# Nanobody variants against mouse heart fatty acid-binding protein

Target, mouse heart fatty acid-binding protein: ADAFVGTWKLVDSKNFDDYMKSLGVGFATRQVASMTKPTTIIEKNGDTITIKTQSTFKNTEINFQLGIEFDEVTADDRKVKSLVTLDGGKLIHVQKWNGQETTLTRELVDGKLILTLTHGSVVSTRTYEKEA

Starting nanobody, numbered sequentially rather than by an antibody scheme: EVQLVESGGGLVQPGGSLTLSCAASGSSIIGYIMAWYRQAPGKKRELVAGISGGGNTIYMDSVKGRFTISRDNAKNSVYLQMNSLRAEDTAVYYCAAPSLSPGSPTYWGQGTLVTVSS

Predicted complex (target, then binder):
Amino acid sequence: ADAFVGTWKLVDSKNFDDYMKSLGVGFATRQVASMTKPTTIIEKNGDTITIKTQSTFKNTEINFQLGIEFDEVTADDRKVKSLVTLDGGKLIHVQKWNGQETTLTRELVDGKLILTLTHGSVVSTRTYEKEA
Amino acid sequence: EVQLVESGGGLVQPGGSLTLSCAASGSSIIGYIMAWYRQAPGKKRELVAGISGGGNTIYMDSVKGRFTISRDNAKNSVYLQMNSLRAEDTAVYYCAAPSLSPGSPTYWGQGTLVTVSS
């Protein structure tokens, strides 16, 4: 889990428009989101992990302990139940609402943070690099 | 329940300038994202510029350095200053308040036509 700690800047994004569309995000908002390059800050203090996402238009922050369900209001204003686990070196974040779920999987590959977003058959891959 | 009305469009020569205005009514725009989009004939509507509630901005590459988006929360208004206009900037320009919630509509103005004559 400590390997994820740091400040990470978005450098590549694939299929993010389709992922957002699958969540019901409207056209205008998807265009704004697609034009941004957010920074993700991951911090750990004891058993508490904090993930902050900072962008031109929206800042979010979640604080959680692995294996303990928590309430989250997402950047697109869904009110979800979230559970984050560490499995095989991957940080797996499941969000559930209204009988639906989406999974945000974070893993380190060749020093890069790979965020994989899955909703049904729709998969988006967003690549972050650690800031110098 | 926000109504957006654009004004300031017109005919302008290449290299000229225009200021577009967007007056919001029905609700305050304070704290909300506002944006300008444009649609040229036969093309898809595209984001031109956006401004956060805190005043942070983004621009499409082709207008960066030429266009400036701004907001005046006291007047419940958003502006787009367009300088060094080119024929390719000819379009209907729309003010929008993108929705923050799924299932909620994006609020759009009716549009104002900008024609850059050759």

All structures were predicted, and every binding outcome was computed from them rather than measured.

## 1. T106V

In the T106V variant, predicted recognition of the target was poorer than in the starting template. Both threonine and valine at this CDR3 position lay against target Ala28, while binder Ile58 lost contact with target Met35. The local contacts did not explain the preference for threonine, which was retained.

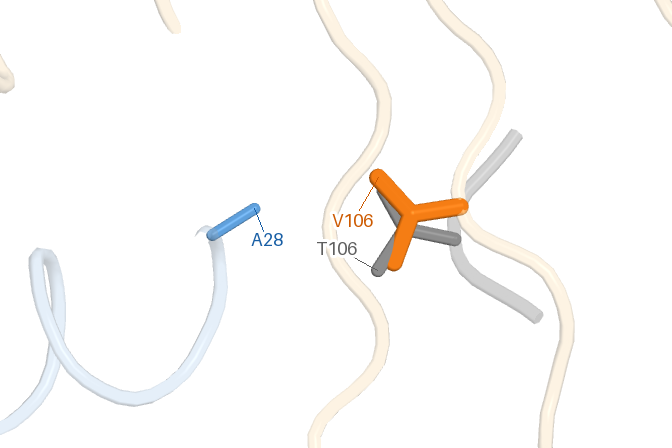
T106V beside target Ala28, with the old side chain in gray, the new one in orange and the target in blue. The close-ups each come from a single predicted structure, whose polar contacts are dashed; some don't hold up in repeat predictions, and the text doesn't count them.

## 2. I33Y

For this binder, I33Y was predicted to be roughly binding-neutral. In CDR1, Ile33 had contacted target Phe57, and tyrosine also reached Val32 as the pose shifted. Binder Asn56 and Pro98 gained contacts, but Ser52 lost target Phe57 and Ile58 lost target Met35 and Thr56. Gains and losses may have cancelled, and the template was unchanged.

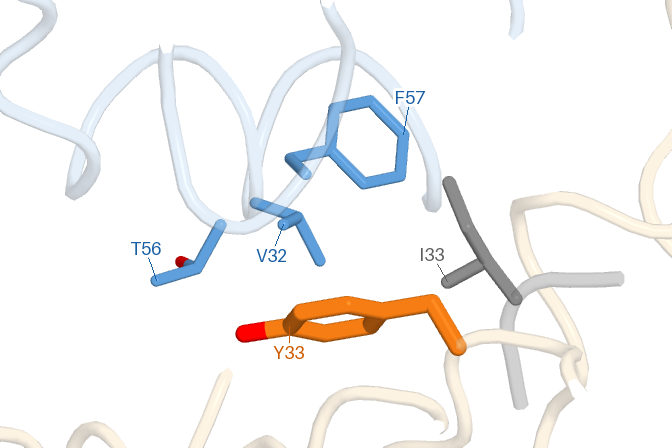
I33Y with target Val32, Thr56 and Phe57.

## 3. P98V

P98V improved predicted binding. The CDR3 proline had rested on target Ala28, whereas valine covered both Ala28 and Thr29. Binder Tyr37 also gained contact with target Phe27, and binder Asn56 formed a hydrogen bond to the backbone of target Thr56. A small branched residue, free of proline's backbone constraint, may have fitted this helical surface better. The candidate became the template.

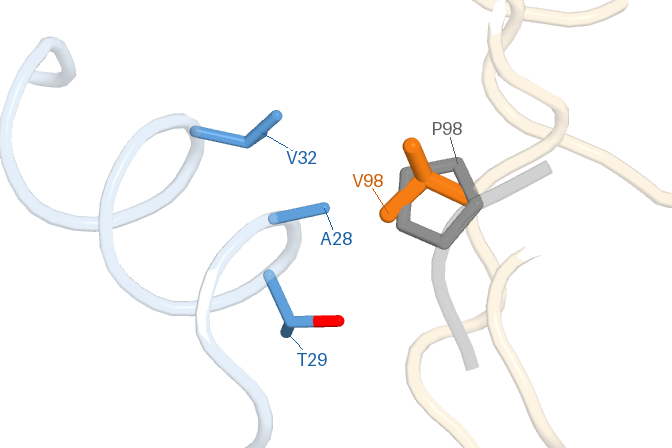
P98V with target Ala28, Thr29 and Val32.

## 4. T57A/S99T/G103F

In the T57A/S99T/G103F variant, modelled recognition was slightly improved. CDR2 residue 57 gave up a marginal contact with target Thr56. In CDR3, Thr99 kept the backbone hydrogen bond to target Thr29, while Phe103, replacing a glycine with no stable contact, grazed target Asp77.

Binder Ser101 now packed against that aspartate, although the Asn56 hydrogen bond disappeared and binder Ile58 lost target Val32. The small gain could not be assigned to one mutation, and all three were carried forward.

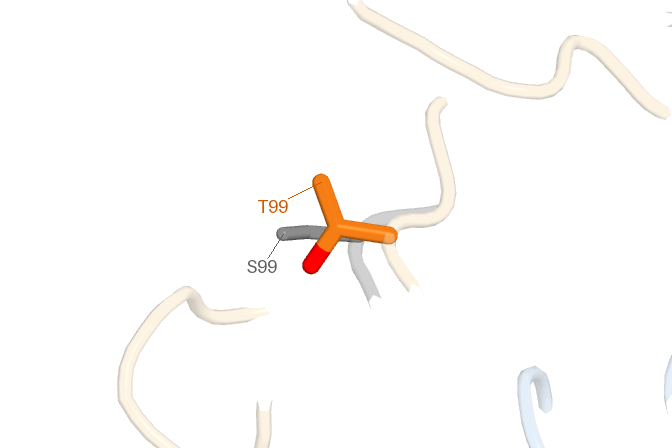
S99T, with no target residue near enough to be shown.

## 5. I58E

For this binder, I58E slightly helped predicted binding. Glutamate preserved the packing of this CDR2 position against target Met35, Thr56 and Phe57 and added a hydrogen bond to Thr56, although binder Ser52 lost target Phe57. Its methylene groups probably stood in for isoleucine while its polar end suited the target loop. Glu58 entered the template.

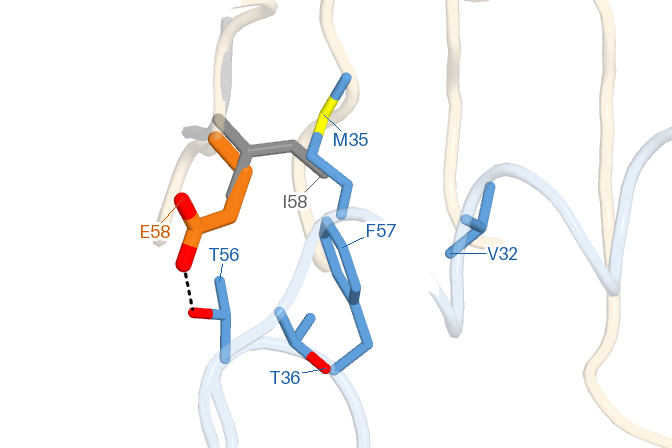
I58E with target Val32, Met35, Thr36, Thr56 and Phe57.

## 6. A57E/S101H/P102K

A57E/S101H/P102K greatly weakened predicted binding. In the template, Ala57 had lightly touched target Thr56, while Ser101 and Pro102 had lain against target Asp77 and Asp76, respectively. Histidine and lysine might seem suited to that acidic pair, but the candidate could not be placed reliably on the target, leaving no contacts to explain the loss. All three mutations were discarded.

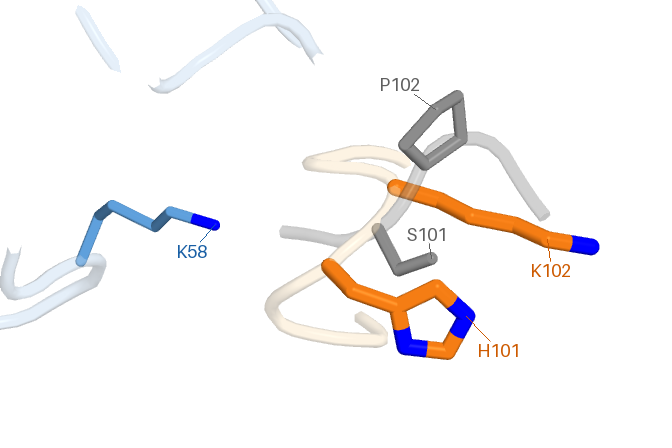
S101H and P102K near target Lys58, with the old binder superimposed on the new pose.

## 7. G53S

In the G53S variant, computed recognition was about equal to that of the template. Neither residue at this CDR2 position made a persistent contact with the target, which probably explained the tolerance. Neighboring Ser52 regained target Phe57 without evident benefit, and glycine was kept.

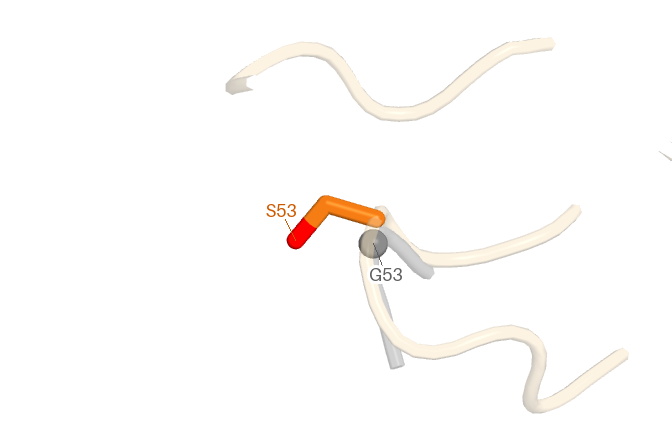
G53S, with no target residue close enough to appear.

## 8. L100Y

For this binder, L100Y helped modelled binding. Leucine in CDR3 had contacted target Thr29 and Lys58. Tyrosine kept both and extended to target Ala33, Phe57 and Ala75, although binder Pro102 loosened from target Asp76. The larger aromatic side chain appeared to bridge the target's helix and adjacent loops more completely. This candidate became the template.

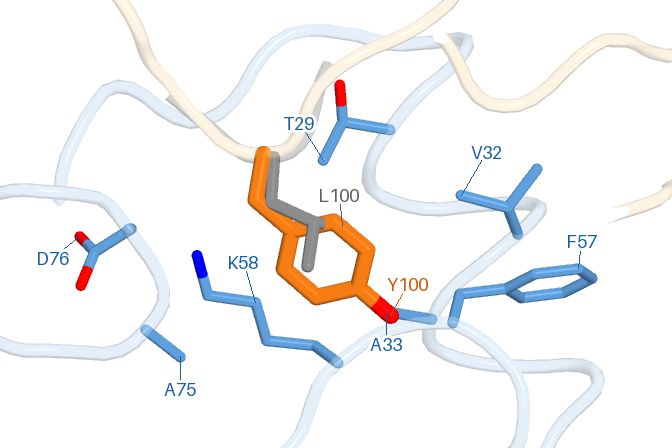
L100Y amid target Thr29, Ala33, Phe57, Lys58 and Ala75.

## 9. N56S

N56S had essentially no effect on predicted binding. Asparagine and serine alike only brushed target Thr56 and Phe57, suggesting that this CDR2 position contributed little with either small polar residue. The template retained Asn56.

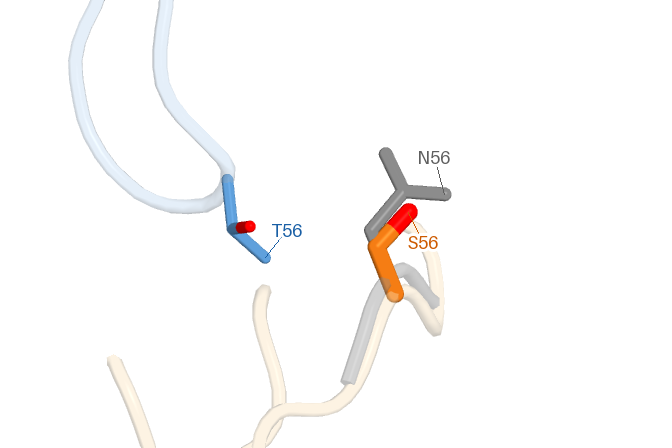
N56S beside target Thr56.

## 10. I33L/Y59V/T99W

In the I33L/Y59V/T99W variant, predicted recognition was far poorer than in the template. The mutated positions kept their contacts: residue 33 with target Val32 and Phe57, residue 59 marginally with target Met35, and residue 99 through its backbone with target Thr29.

Binder Tyr100, however, lost target Ala33, Phe57 and Ala75 while gaining Val32. This disturbance may have outweighed new contacts from binder Asn56 and Met60, but no single mutation could be blamed. None was kept.

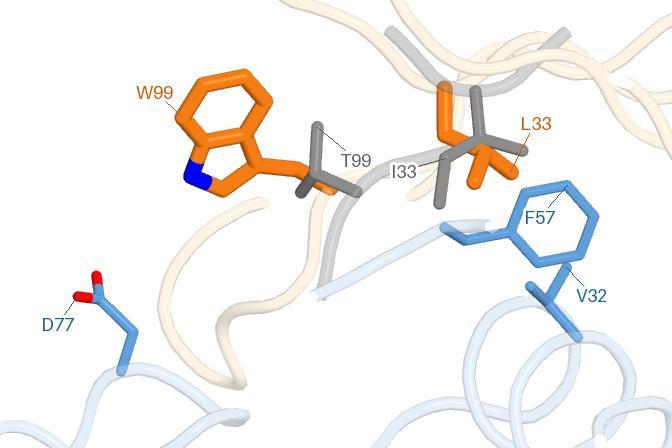
I33L and T99W with target Val32, Phe57 and Asp77.

## 11. E58T/Y100W/T106V

For this binder, E58T/Y100W/T106V severely hindered computed binding. Thr58 still touched target Met35 and Phe57 but lost both packing and hydrogen bonding to Thr56. Trp100 gained a hydrogen bond to the backbone of target Phe57 but no longer reached Ala75, and Val106 remained on target Ala28.

Closer packing of binder Pro102 and Phe103 against target Asp76 and Asp77 evidently did not compensate. T106V had been unfavorable alone, but the share of each mutation here was unresolved. The template stood.

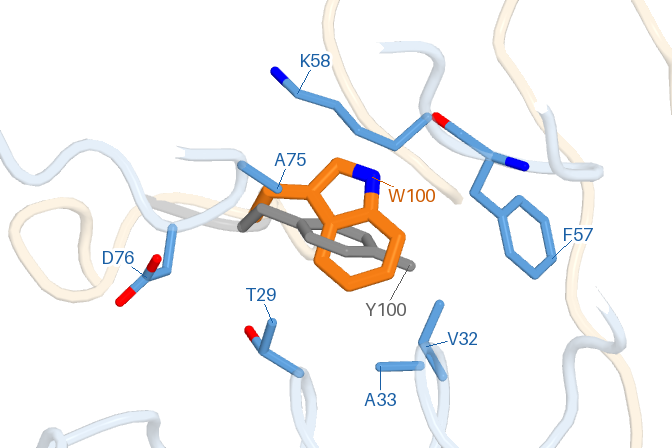
Y100W amid target Thr29, Ala33, Phe57, Lys58 and Ala75.

## 12. I33Y

I33Y, applied to the current template, greatly weakened predicted binding. Tyrosine contacted target Val32 and Phe57, as isoleucine had. Binder Ser52, Asn56 and Met60 gained contacts, but Glu58 lost target Phe57 and Tyr100 lost target Ala33.

Because the same mutation had been about neutral in candidate 2, its cost depended on context. The added bulk may have interfered with Glu58 and Tyr100, both introduced since then. Ile33 was retained.

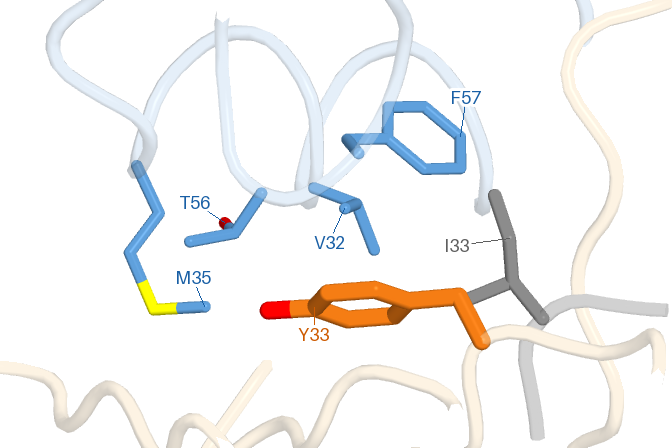
I33Y with target Val32, Met35, Thr56 and Phe57.

## 13. P102I

In the P102I variant, modelled recognition was improved over the template. Proline had only skimmed target Asp76 and Asp77. Isoleucine packed against target Gly24, Val25, Asp76 and Arg78 and formed a backbone-to-backbone hydrogen bond with Asp76, while binder Phe103 settled onto target Asp77.

Unlike proline, isoleucine has a backbone NH, so both main-chain bonding and broader side-chain packing may have contributed. The mutation was adopted.

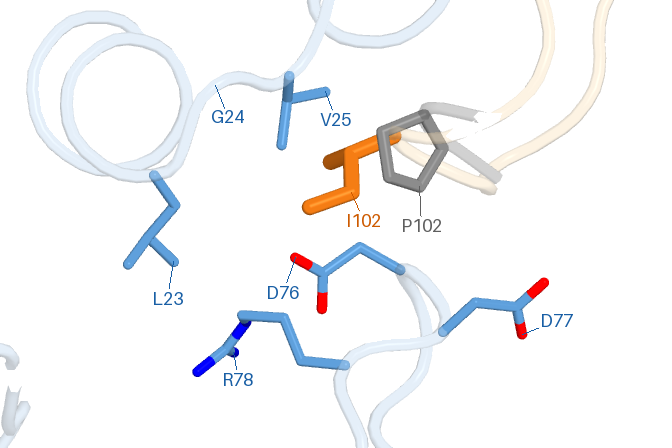
P102I with target Leu23, Gly24, Val25, Asp76, Asp77 and Arg78.

## 14. S52W

For this binder, S52W strongly hindered predicted binding. Both residues at this CDR2 position contacted target Phe57, and binder Tyr100 gained target Val32, so the contacts did not account for the decline. The indole may have been too bulky for the site. Serine was kept.

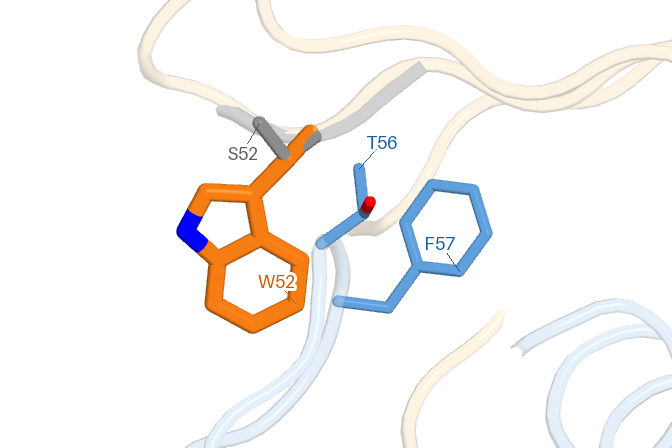
S52W beside target Thr56 and Phe57.

## Final design and target preferences

Candidate 13 was the best overall. It carried T57A/I58E/P98V/S99T/L100Y/P102I/G103F, had a confidently modelled interface and was predicted to bind far better than the starting nanobody.

Final sequence: EVQLVESGGGLVQPGGSLTLSCAASGSSIIGYIMAWYRQAPGKKRELVAGISGGGNAEYMDSVKGRFTISRDNAKNSVYLQMNSLRAEDTAVYYCAAVTYSIFSPTYWGQGTLVTVSS

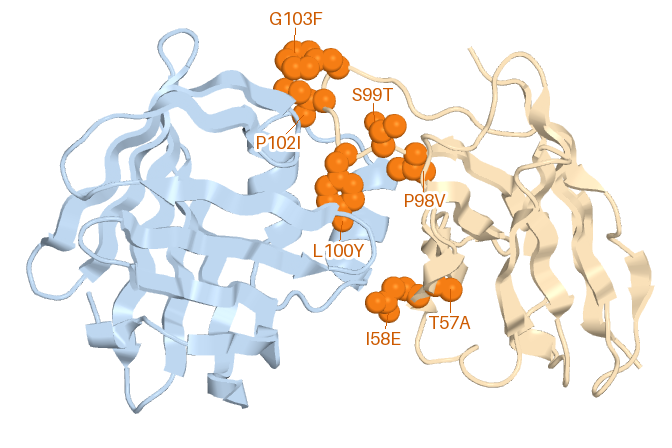
The final complex, with the target in pale blue, the binder in pale orange and side chains differing from the start as orange spheres.

The predictions favored a CDR3 spanning the target's helical surface and neighboring loops. Single mutations supported a small branched Val98 on target Ala28 and Thr29, an aromatic Tyr100 reaching target Ala33, Phe57 and Ala75, and an aliphatic Ile102 pairing with the backbone of target Asp76. Between them, Thr99 bonded through its backbone to target Thr29, and the small polar Ser101 bonded to target Asp77.

Around target Phe57, the models favored compact Ile33 and Ser52 and, slightly, a Glu58 able both to pack and to hydrogen-bond with target Thr56. Framework residues Tyr37, Arg45, Leu47 and Trp108 covered the target stretch from Phe27 to Met35, although alternatives were not tested.

The predictions disfavored tryptophan at binder position 52, valine in place of Thr106, and tyrosine at position 33 in the later template. They also argued against combinations that disturbed the contacts of binder Glu58 or Tyr100, and against assuming that basic residues would succeed opposite target Asp76 and Asp77.